Q: The target is a putative Entamoeba protein, Dc3, with this sequence: MNNTQVEFIFNLLDKDKSGYLDRDEFCEGLIEFYHITDDKKESYREIFNDIFLLADGKGLFNSRDNKITLREFKNICSLLPTETKQTDVIVGTVAFKLVDSNNSGKVNKKELITFLKKTGIHLKKGEVDVLMDSIDEDGDGKISLQEFMLLYDL

The starting design is a 79-residue minibinder: RKKRKKLKRKLYRAFFKFLRIMRRAGPDDDSGDEAIAEILEQAEERAKGEEDELARRLLAAIRARVRERRRARRRRRRR

Predicted structure:
């Protein structure tokens, strides 16, 4: 999306003209924009919610006002891949890029822990290792985009 | 071998679904308990007789979380 399209969508979603989107406006607006079918709405709501939480600038946005600025919305939209029209790939790639903070192309154990923590999931000591070992099909200690997307029922 | 990969995927996706329900429901909210019980029942059925170590550890993790939630809820209701 170009900047003009992004601003148009933001202004459409920001119905009260507050200059901010709350979490519900963000999720429901993207569901409508991508024409998500009813049978997939809950799965996409989960990943859009995680994207919102990852993008709030401090990682625990739920403990705050739960608002996203136009600047933050532009930053999220800039992560969208330009080579595909498949919505699951677009949305999964945005979430993955927000987790892969060093842009290495894979998610390591520390990044997985941080991702889960930012999205409100606190794993016990042994659970992190079991989960990482189960997702990591290649055994390289890292999670690919394809493996990461399997966490969501898209 | 492909069978084990598909089972493992179903189990860790079930584990994530369980954790997300736990995040939403909170400790005093019963709304997720029926879904949690269903996730556990399906996970046990899929993994019955399975000897793969990771699959058994995933199922054990789900079981432990369900047991912990039930104990914590009983304690709060008695107080």
């Amino acid at each position: 999306m170009n900047n003009t399209q992004v601003e148009f969508i933001f202004n459409l979603l920001d119905k009260d003209k507050s200059g901010y989107l709350d979490r519900d406006e963000f999720c429901e607006g993207l569901i409508e924009f991508y024409h998500i079918t009813d049978d997939k709405k809950e799965s996409y709501r989960e990943i859009f919610n995680d994207i919102f939480l990852l993008a709030d600038g401090k990682g625990l946005f739920n403990s705050r006002d739960n608002k996203i600025t136009l600047r933050e919305f532009k930053n999220i939209c800039s992560l969208l891949p330009t080579e595909t029209k498949q919505t699951d790939v677009i949305v999964g790639t945005v979430a993955f890029k927000l987790v892969d903070s060093n842009n290495s192309g894979k998610v390591n154990k520390k990044e997985l822990i941080t991702f889960l923590k930012k999205t409100g999931i606190h794993l016990k000591k042994g659970e992190v290792d079991v989960l990482m070992d189960s997702i990591d099909e290649d055994g390289d200690g890292k999670i690919s985009l394809q493996e990461f997307m399997l966490l969501y029922d898209l | 071998r492909k069978k084990r990969k598909k089972l493992k995927r179903k189990l860790y996706r079930a584990f994530f679904k369980f954790l997300r329900i736990m995040r939403r429901a909170g400790p005093d909210d019963d709304s997720g308990d029926e879904a949690i019980a269903e996730i556990l029942e399906q996970a046990e059925e899929r993994a019955k007789g399975e000897e793969d170590e990771l699959a058994r550890r995933l199922l054990a993790a789900i079981r432990a979380r369900v047991r912990e939630r039930r104990r914590a809820r009983r304690r709060r209701r008695r107080r």

How does it sit?

A: The structures and binding effects described here, however plausible, are predictions rather than measurements. The binder's helix 1 lays Y12, F16 and L19 across a hydrophobic patch that includes the target's L116, I121, L123, I135, L150 and L151, while flanking arginines reach acidic residues. Helix 3 runs alongside, over the target's E127, V130 and S134.

Q: The first trial swaps K to N at position 8, F to L at 16 and R to Y at 24. K8 has no stable partner, F16 rests on the target's L116 and L151, and R24 pairs with its E46. Would binding get stronger?

A: No, it is predicted to weaken sharply, with no reliable bound arrangement. A smaller hydrophobic side chain and a lost salt bridge may both contribute.

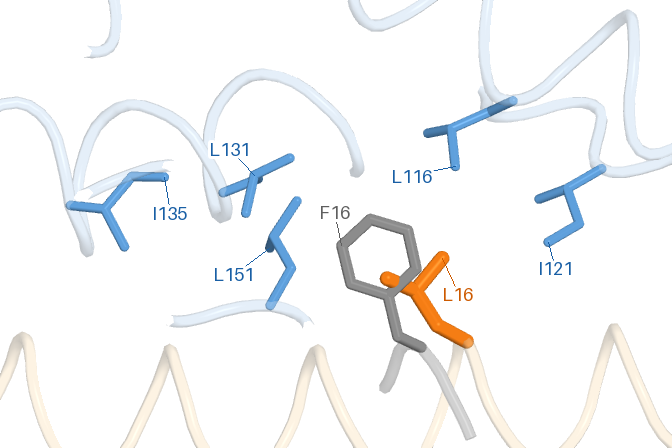
F to L at position 16, with the old side chain gray, the new one orange, and target residues including L116 and L151 blue. Here and below, any dashes link polar atoms that lie close in one sampled model; the text follows the consensus of the predictions, so the two can differ.

Q: Take Y to N at position 12, R to A at 13 and R to I at 24. Y12 covers the target's S134, I135, L150 and L151, R13 meets its L150 and D153, and R24 its E46. Would binding remain the same?

A: No, predicted binding decreases. N12 hydrogen-bonds to the target's S134, A13 touches its D153, and I24 has no lasting contact. The binder's K10 picks up the salt bridge to D153, but that probably cannot repay the lost packing and charge pairing.

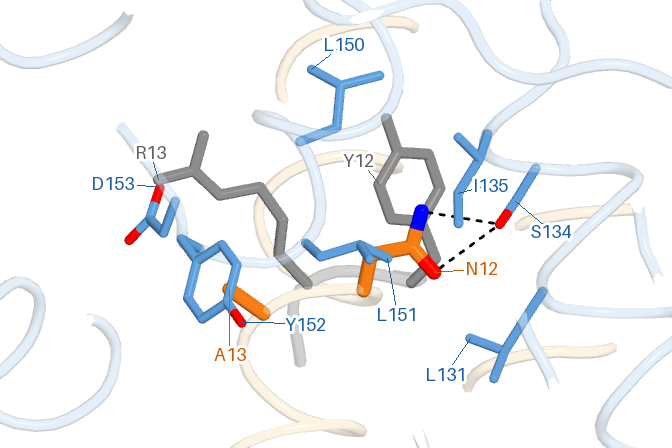
Y to N at position 12 and R to A at 13, near the target's S134, I135, L150 and D153.

Q: A61 only grazes the target's E127. Swapping A to I at position 61 would impair recognition. True?

A: True, as modelled. I61 settles against the target's E127 and V130, but the binder's F15 leaves E127 and its R13 loses the bridge to the target's D153. In this setting, the added bulk may disturb other contacts.

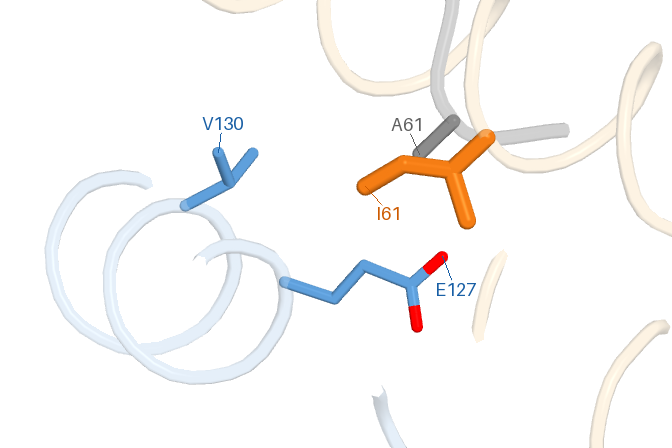
A to I at position 61, beside the target's E127 and V130.

Q: Now R to E at position 20, R to K at 24, R to P at 57 and A to V at 61. R20 holds the target's L151 backbone and Y152, while the others respectively meet its E46, V130 and, faintly, E127. Upgrade or downgrade?

A: A large predicted downgrade, without a dependable docking position. Glutamate near acidic target residues and proline inside a helix are both plausible causes.

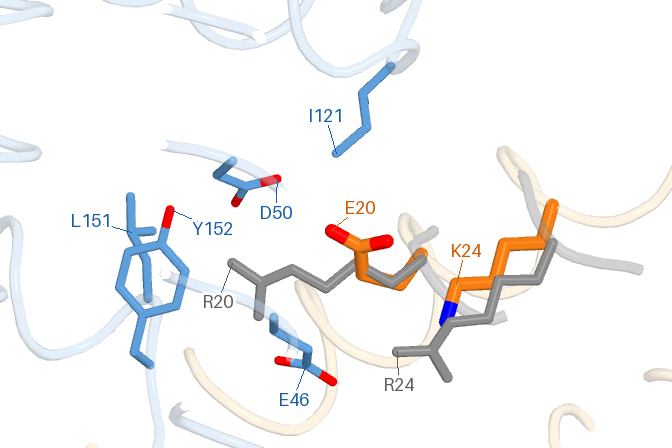
R to E at position 20 and R to K at 24, near the target's E46, D50 and Y152.

Q: Consider R to N at position 9, L to M at 19, R to V at 57 and R to N at 65. R9 meets the target's E137 and L150, L19 its I121 and L123, R57 its V130, and R65 its H122, K124 and E127. Better binder or worse?

A: Far worse in the prediction, and its placement is uncertain. Removing the salt bridges to the target's E137 and E127 may loosen both helices.

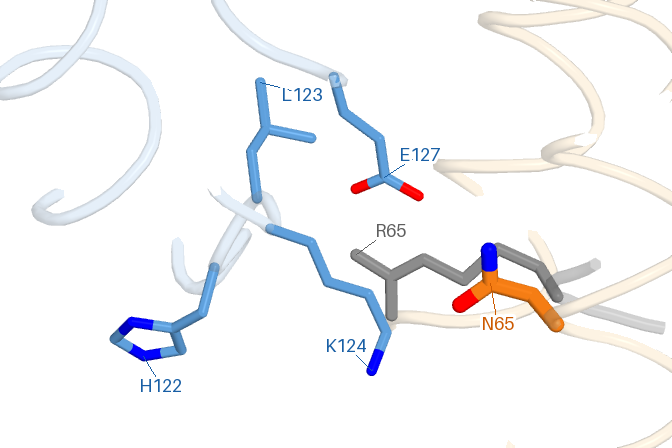
R to N at position 65, overlaid on the earlier pose by the target's H122, K124 and E127.

Q: Suppose the binder carries L to F at position 19, R to I at 65 and E to S at 68. L19 and R65 have those same partners, and E68 pairs with the target's K124. Would binding strengthen?

A: No, it is expected to weaken greatly, and no convincing complex emerges. Isoleucine and serine cannot form salt bridges, and phenylalanine may crowd the leucine's site.

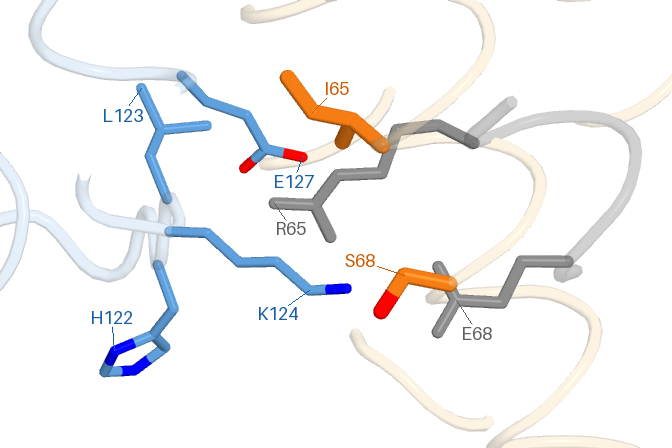
R to I at position 65 and E to S at 68, near the target's K124 and E127.

Q: Next come R to Y at position 9, F to M at 15, L to I at 54 and E to D at 68. R9 meets the target's E137 and L150, F15 its E127, L54 its D133, and E68 its K124. Would binding stay the same?

A: No, computed binding falls. The partners survive, with Y9 adding the target's I135 and I54 its S134. However, Y9 offers E137 a hydrogen bond in place of a salt bridge, which may be part of the cost.

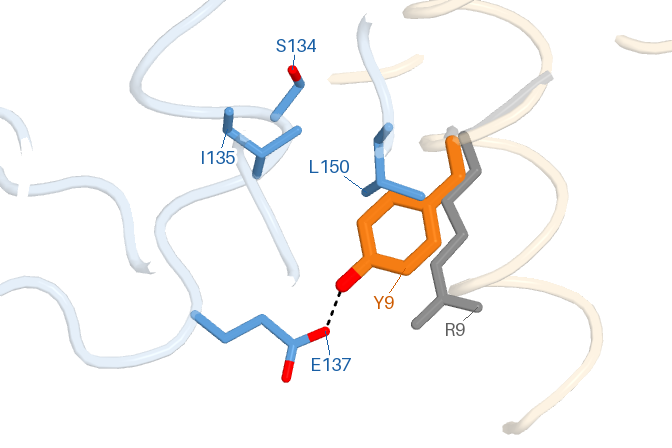
R to Y at position 9, by the target's I135, E137 and L150.

Q: Take F to Y at position 16, R to L at 57, L to P at 58 and R to S at 65. F16 touches the target's L116 and L151, R57 its V130, L58 its V130 and S134, and R65 its H122, K124 and E127. Recognition would suffer. True?

A: True, severely so in the prediction, which cannot place the binder reliably. Proline may distort helix 3, and tyrosine brings a hydroxyl to hydrophobic surroundings.

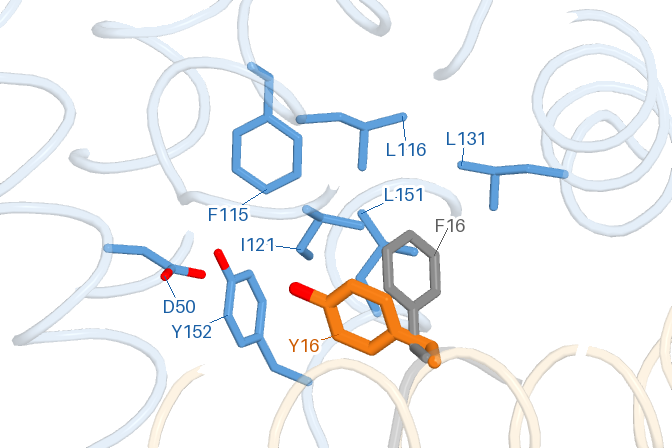
F to Y at position 16, among the target's L116, I121 and L151.

Q: What about R to H at position 9, R to K at 20, L to M at 54 and R to L at 57? R9 contacts the target's E137 and L150, R20 its L151 and Y152, L54 its D133, and R57 its V130. Upgrade or downgrade?

A: A steep computed downgrade, with no trustworthy pose. Histidine is mostly uncharged and lysine lacks arginine's broad hydrogen-bonding tip, so either could be a poor substitute.

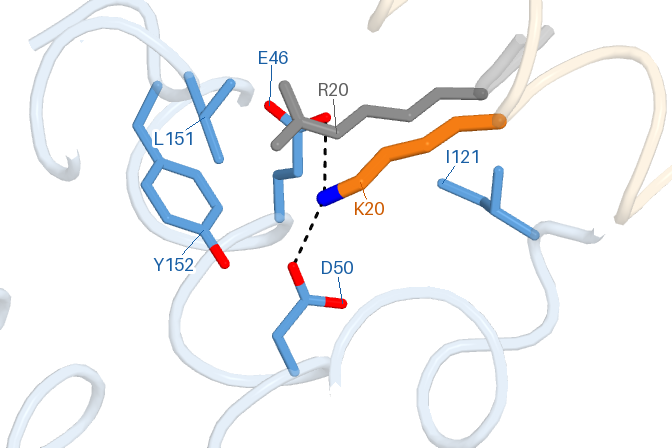
R to K at position 20, near the target's E46, D50, L151 and Y152.

Q: Does K to R at position 8, where lysine has no stable partner, make a better or worse binder?

A: A better one, by prediction, and it becomes the working design. R8 has no stable partner either, so the contacts do not explain the gain.

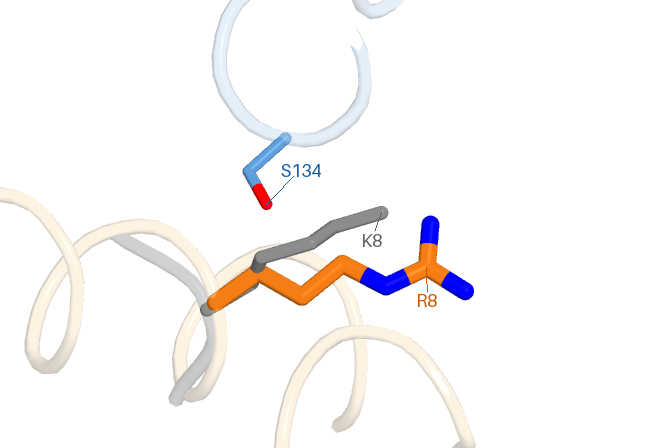
K to R at position 8, near the target's S134.

Q: A35, in helix 2, makes no lasting target contact. Would A to P at position 35 strengthen binding?

A: No, modelled binding weakens. P35 also stays off the target, while the binder's Y12 loses the target's L151. Any effect is presumably indirect, through the shape of helix 2.

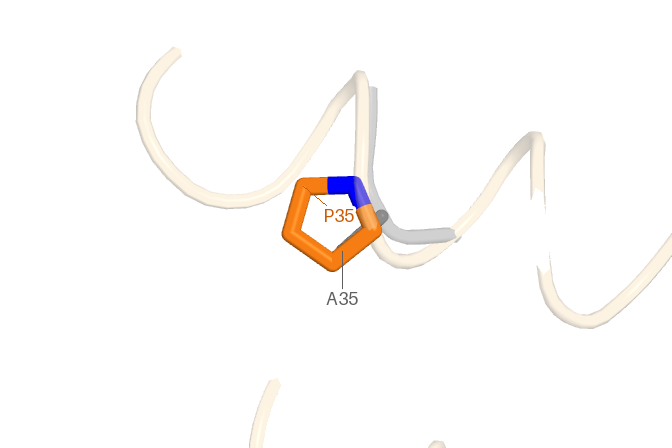
A to P at position 35, with no target residue close enough to draw.

Q: This trial combines R to S at position 1, Y to V at 12, A to P at 35 and A to I at 61. R1 and A35 lack partners, Y12 covers the target's S134, I135, L150 and L151, and A61 brushes its E127. Would binding remain the same?

A: No, predicted binding increases, and all four swaps join the working design. V12 nestles against the target's L131 and I135, and I61 against its E127 and V130; S1 and P35 remain unengaged. P35 and I61 each hurt alone, so context seems to matter. Perhaps the compact valine lets the helices settle differently, though no trial isolates it.

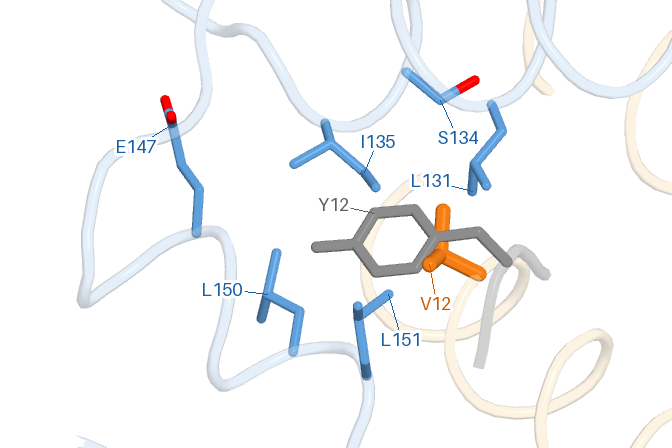
Y to V at position 12, by the target's L131, I135 and L150.

Q: From there, take F to Y at position 15, R to M at 20, R to L at 24 and L to F at 54. F15 now touches the target's L123, R20 its E46, L151 and Y152, R24 its E42, and L54 its D133. This would impair recognition. True?

A: True, the predicted loss is large and the binding position unresolved. Stripping positive charge from beside the target's acidic E42 and E46 is one likely contributor.

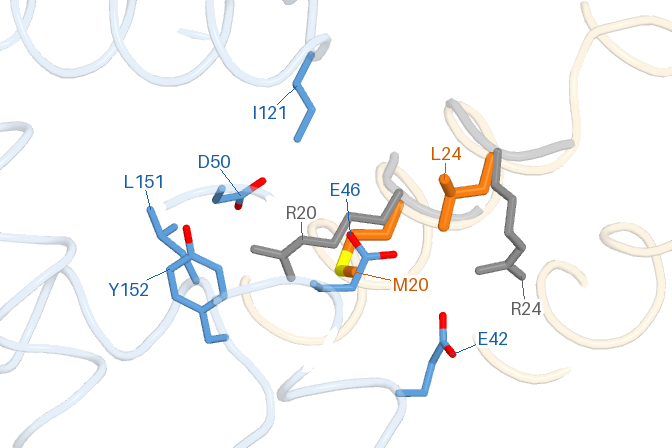
R to M at position 20 and R to L at 24, overlaid on the earlier pose by the target's E42, E46 and Y152.

Q: Now R to L at position 9, R to A at 24 and R to H at 57. R9 meets the target's E137 and L150, R24 its E42, and R57 its V130. Upgrade or downgrade?

A: A predicted downgrade. L9 keeps the target's L150 and H57 its V130, but the salt bridges to E137 and E42 vanish. Packing alone apparently does not replace them.

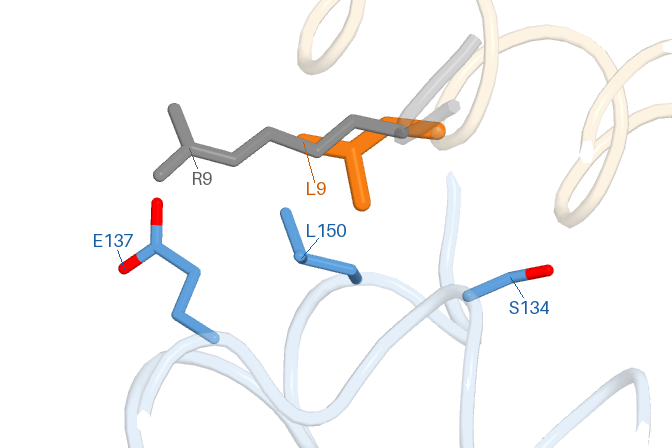
R to L at position 9, beside the target's E137 and L150.

Q: Consider R to N at position 9, V to A at 12, R to M at 23 and L to I at 58. R9 meets the target's E137 and L150, V12 its L131 and I135, R23 its E46, D50, T119 and G120, and L58 its V130 and S134. Better or worse?

A: Much worse as modelled, and the binder shifts. M23 lands on the target's L53, L54 and T119, A12 keeps only its I135, and N9 and I58 merely skim the surface. Lost charge pairs and thinner packing may let it slide.

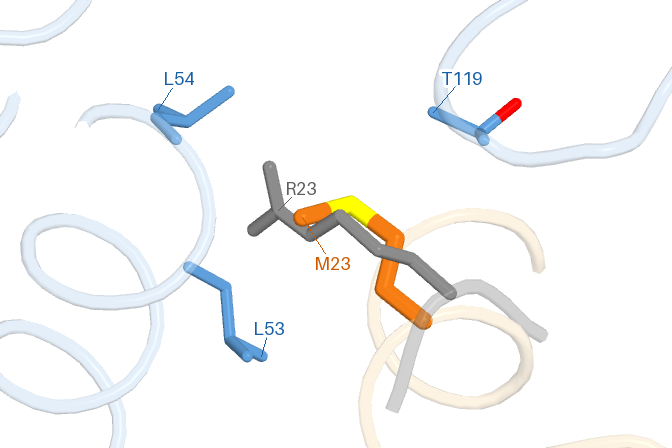
R to M at position 23, with the old binder overlaid on the new pose by the target's L53, L54 and T119.

Q: Suppose it carries R to I at position 23, L to Y at 58 and R to K at 65. R23 and L58 sit as just described, and R65 holds the target's H122 backbone and E127. Would binding get stronger?

A: No, predicted binding stays about the same, so the working design stands. I23 lies on the target's G120 and I121, Y58 adds a hydrogen bond to its S134, and K65 keeps arginine's partners. The binder's R20 takes up the target's D50, perhaps offsetting R23's lost bridges.

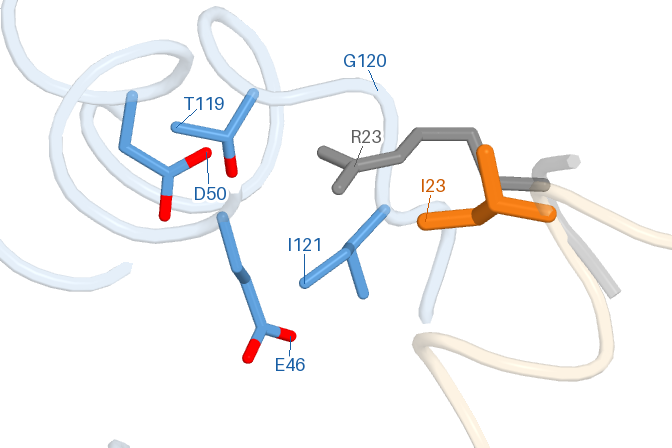
R to I at position 23, near the target's E46, D50, G120 and I121.

Q: Take F to M at position 16, L to T at 54 and R to A at 57. F16 sits among the target's L116, I121, L131 and L151, L54 touches its D133, and R57 its V130. Would binding remain the same?

A: No, computed binding increases, and these swaps are kept. M16 contacts the target's L131 and L151, T54 its D133 and S134, and A57 its V130. The binder's V12 gains the target's L150, and R20 bridges to its D50. Flexible methionine and smaller helix 3 side chains may ease the fit, but their shares cannot be separated.

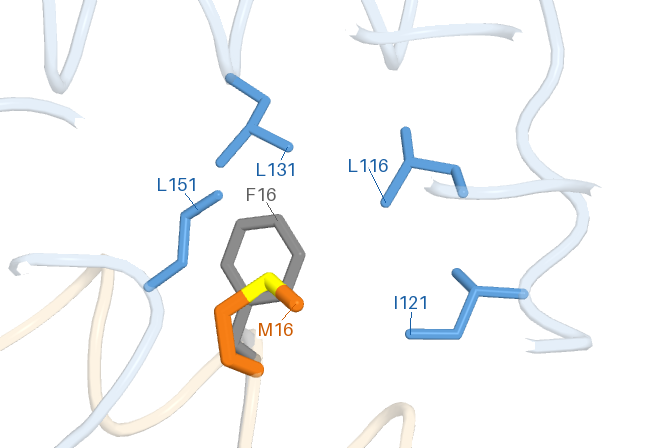
F to M at position 16, among the target's L116, I121, L131 and L151.

Q: Which design comes out best?

A: That one, predicted to bind far better than the start. It carries S1, R8, V12, M16, P35, T54, A57 and I61: SKKRKKLRRKLVRAFMKFLRIMRRAGPDDDSGDEPIAEILEQAEERAKGEEDETARALLAIIRARVRERRRARRRRRRR

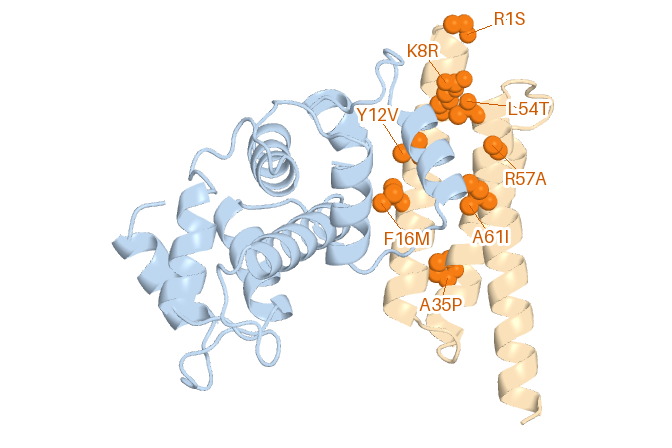
The final complex, with the target pale blue, the binder pale orange and side chains changed from the start as orange spheres.

Q: So what does this target want from a binder?

A: The predictions favor a hydrophobic center edged with positive charge. On helix 1, V12, F15, M16 and L19 cover the target's leucines and isoleucines, and neither 12 nor 16 needs to be aromatic. Around them, R9 pairs with the target's E137, R13 with its D153, and R20 and R23 with its E46 and D50. On helix 3, they favor small residues at 54 and 57, hydrophobic ones at 58 and 61 over the target's V130, and a positive residue at 65 for its E127.

They disfavor proline in helix 3, replacing R9 or R20, and removing the charge at 65, although these warnings all come from combined swaps. Position 23 appears more forgiving, and P35 and I61 are favored only as part of a combination.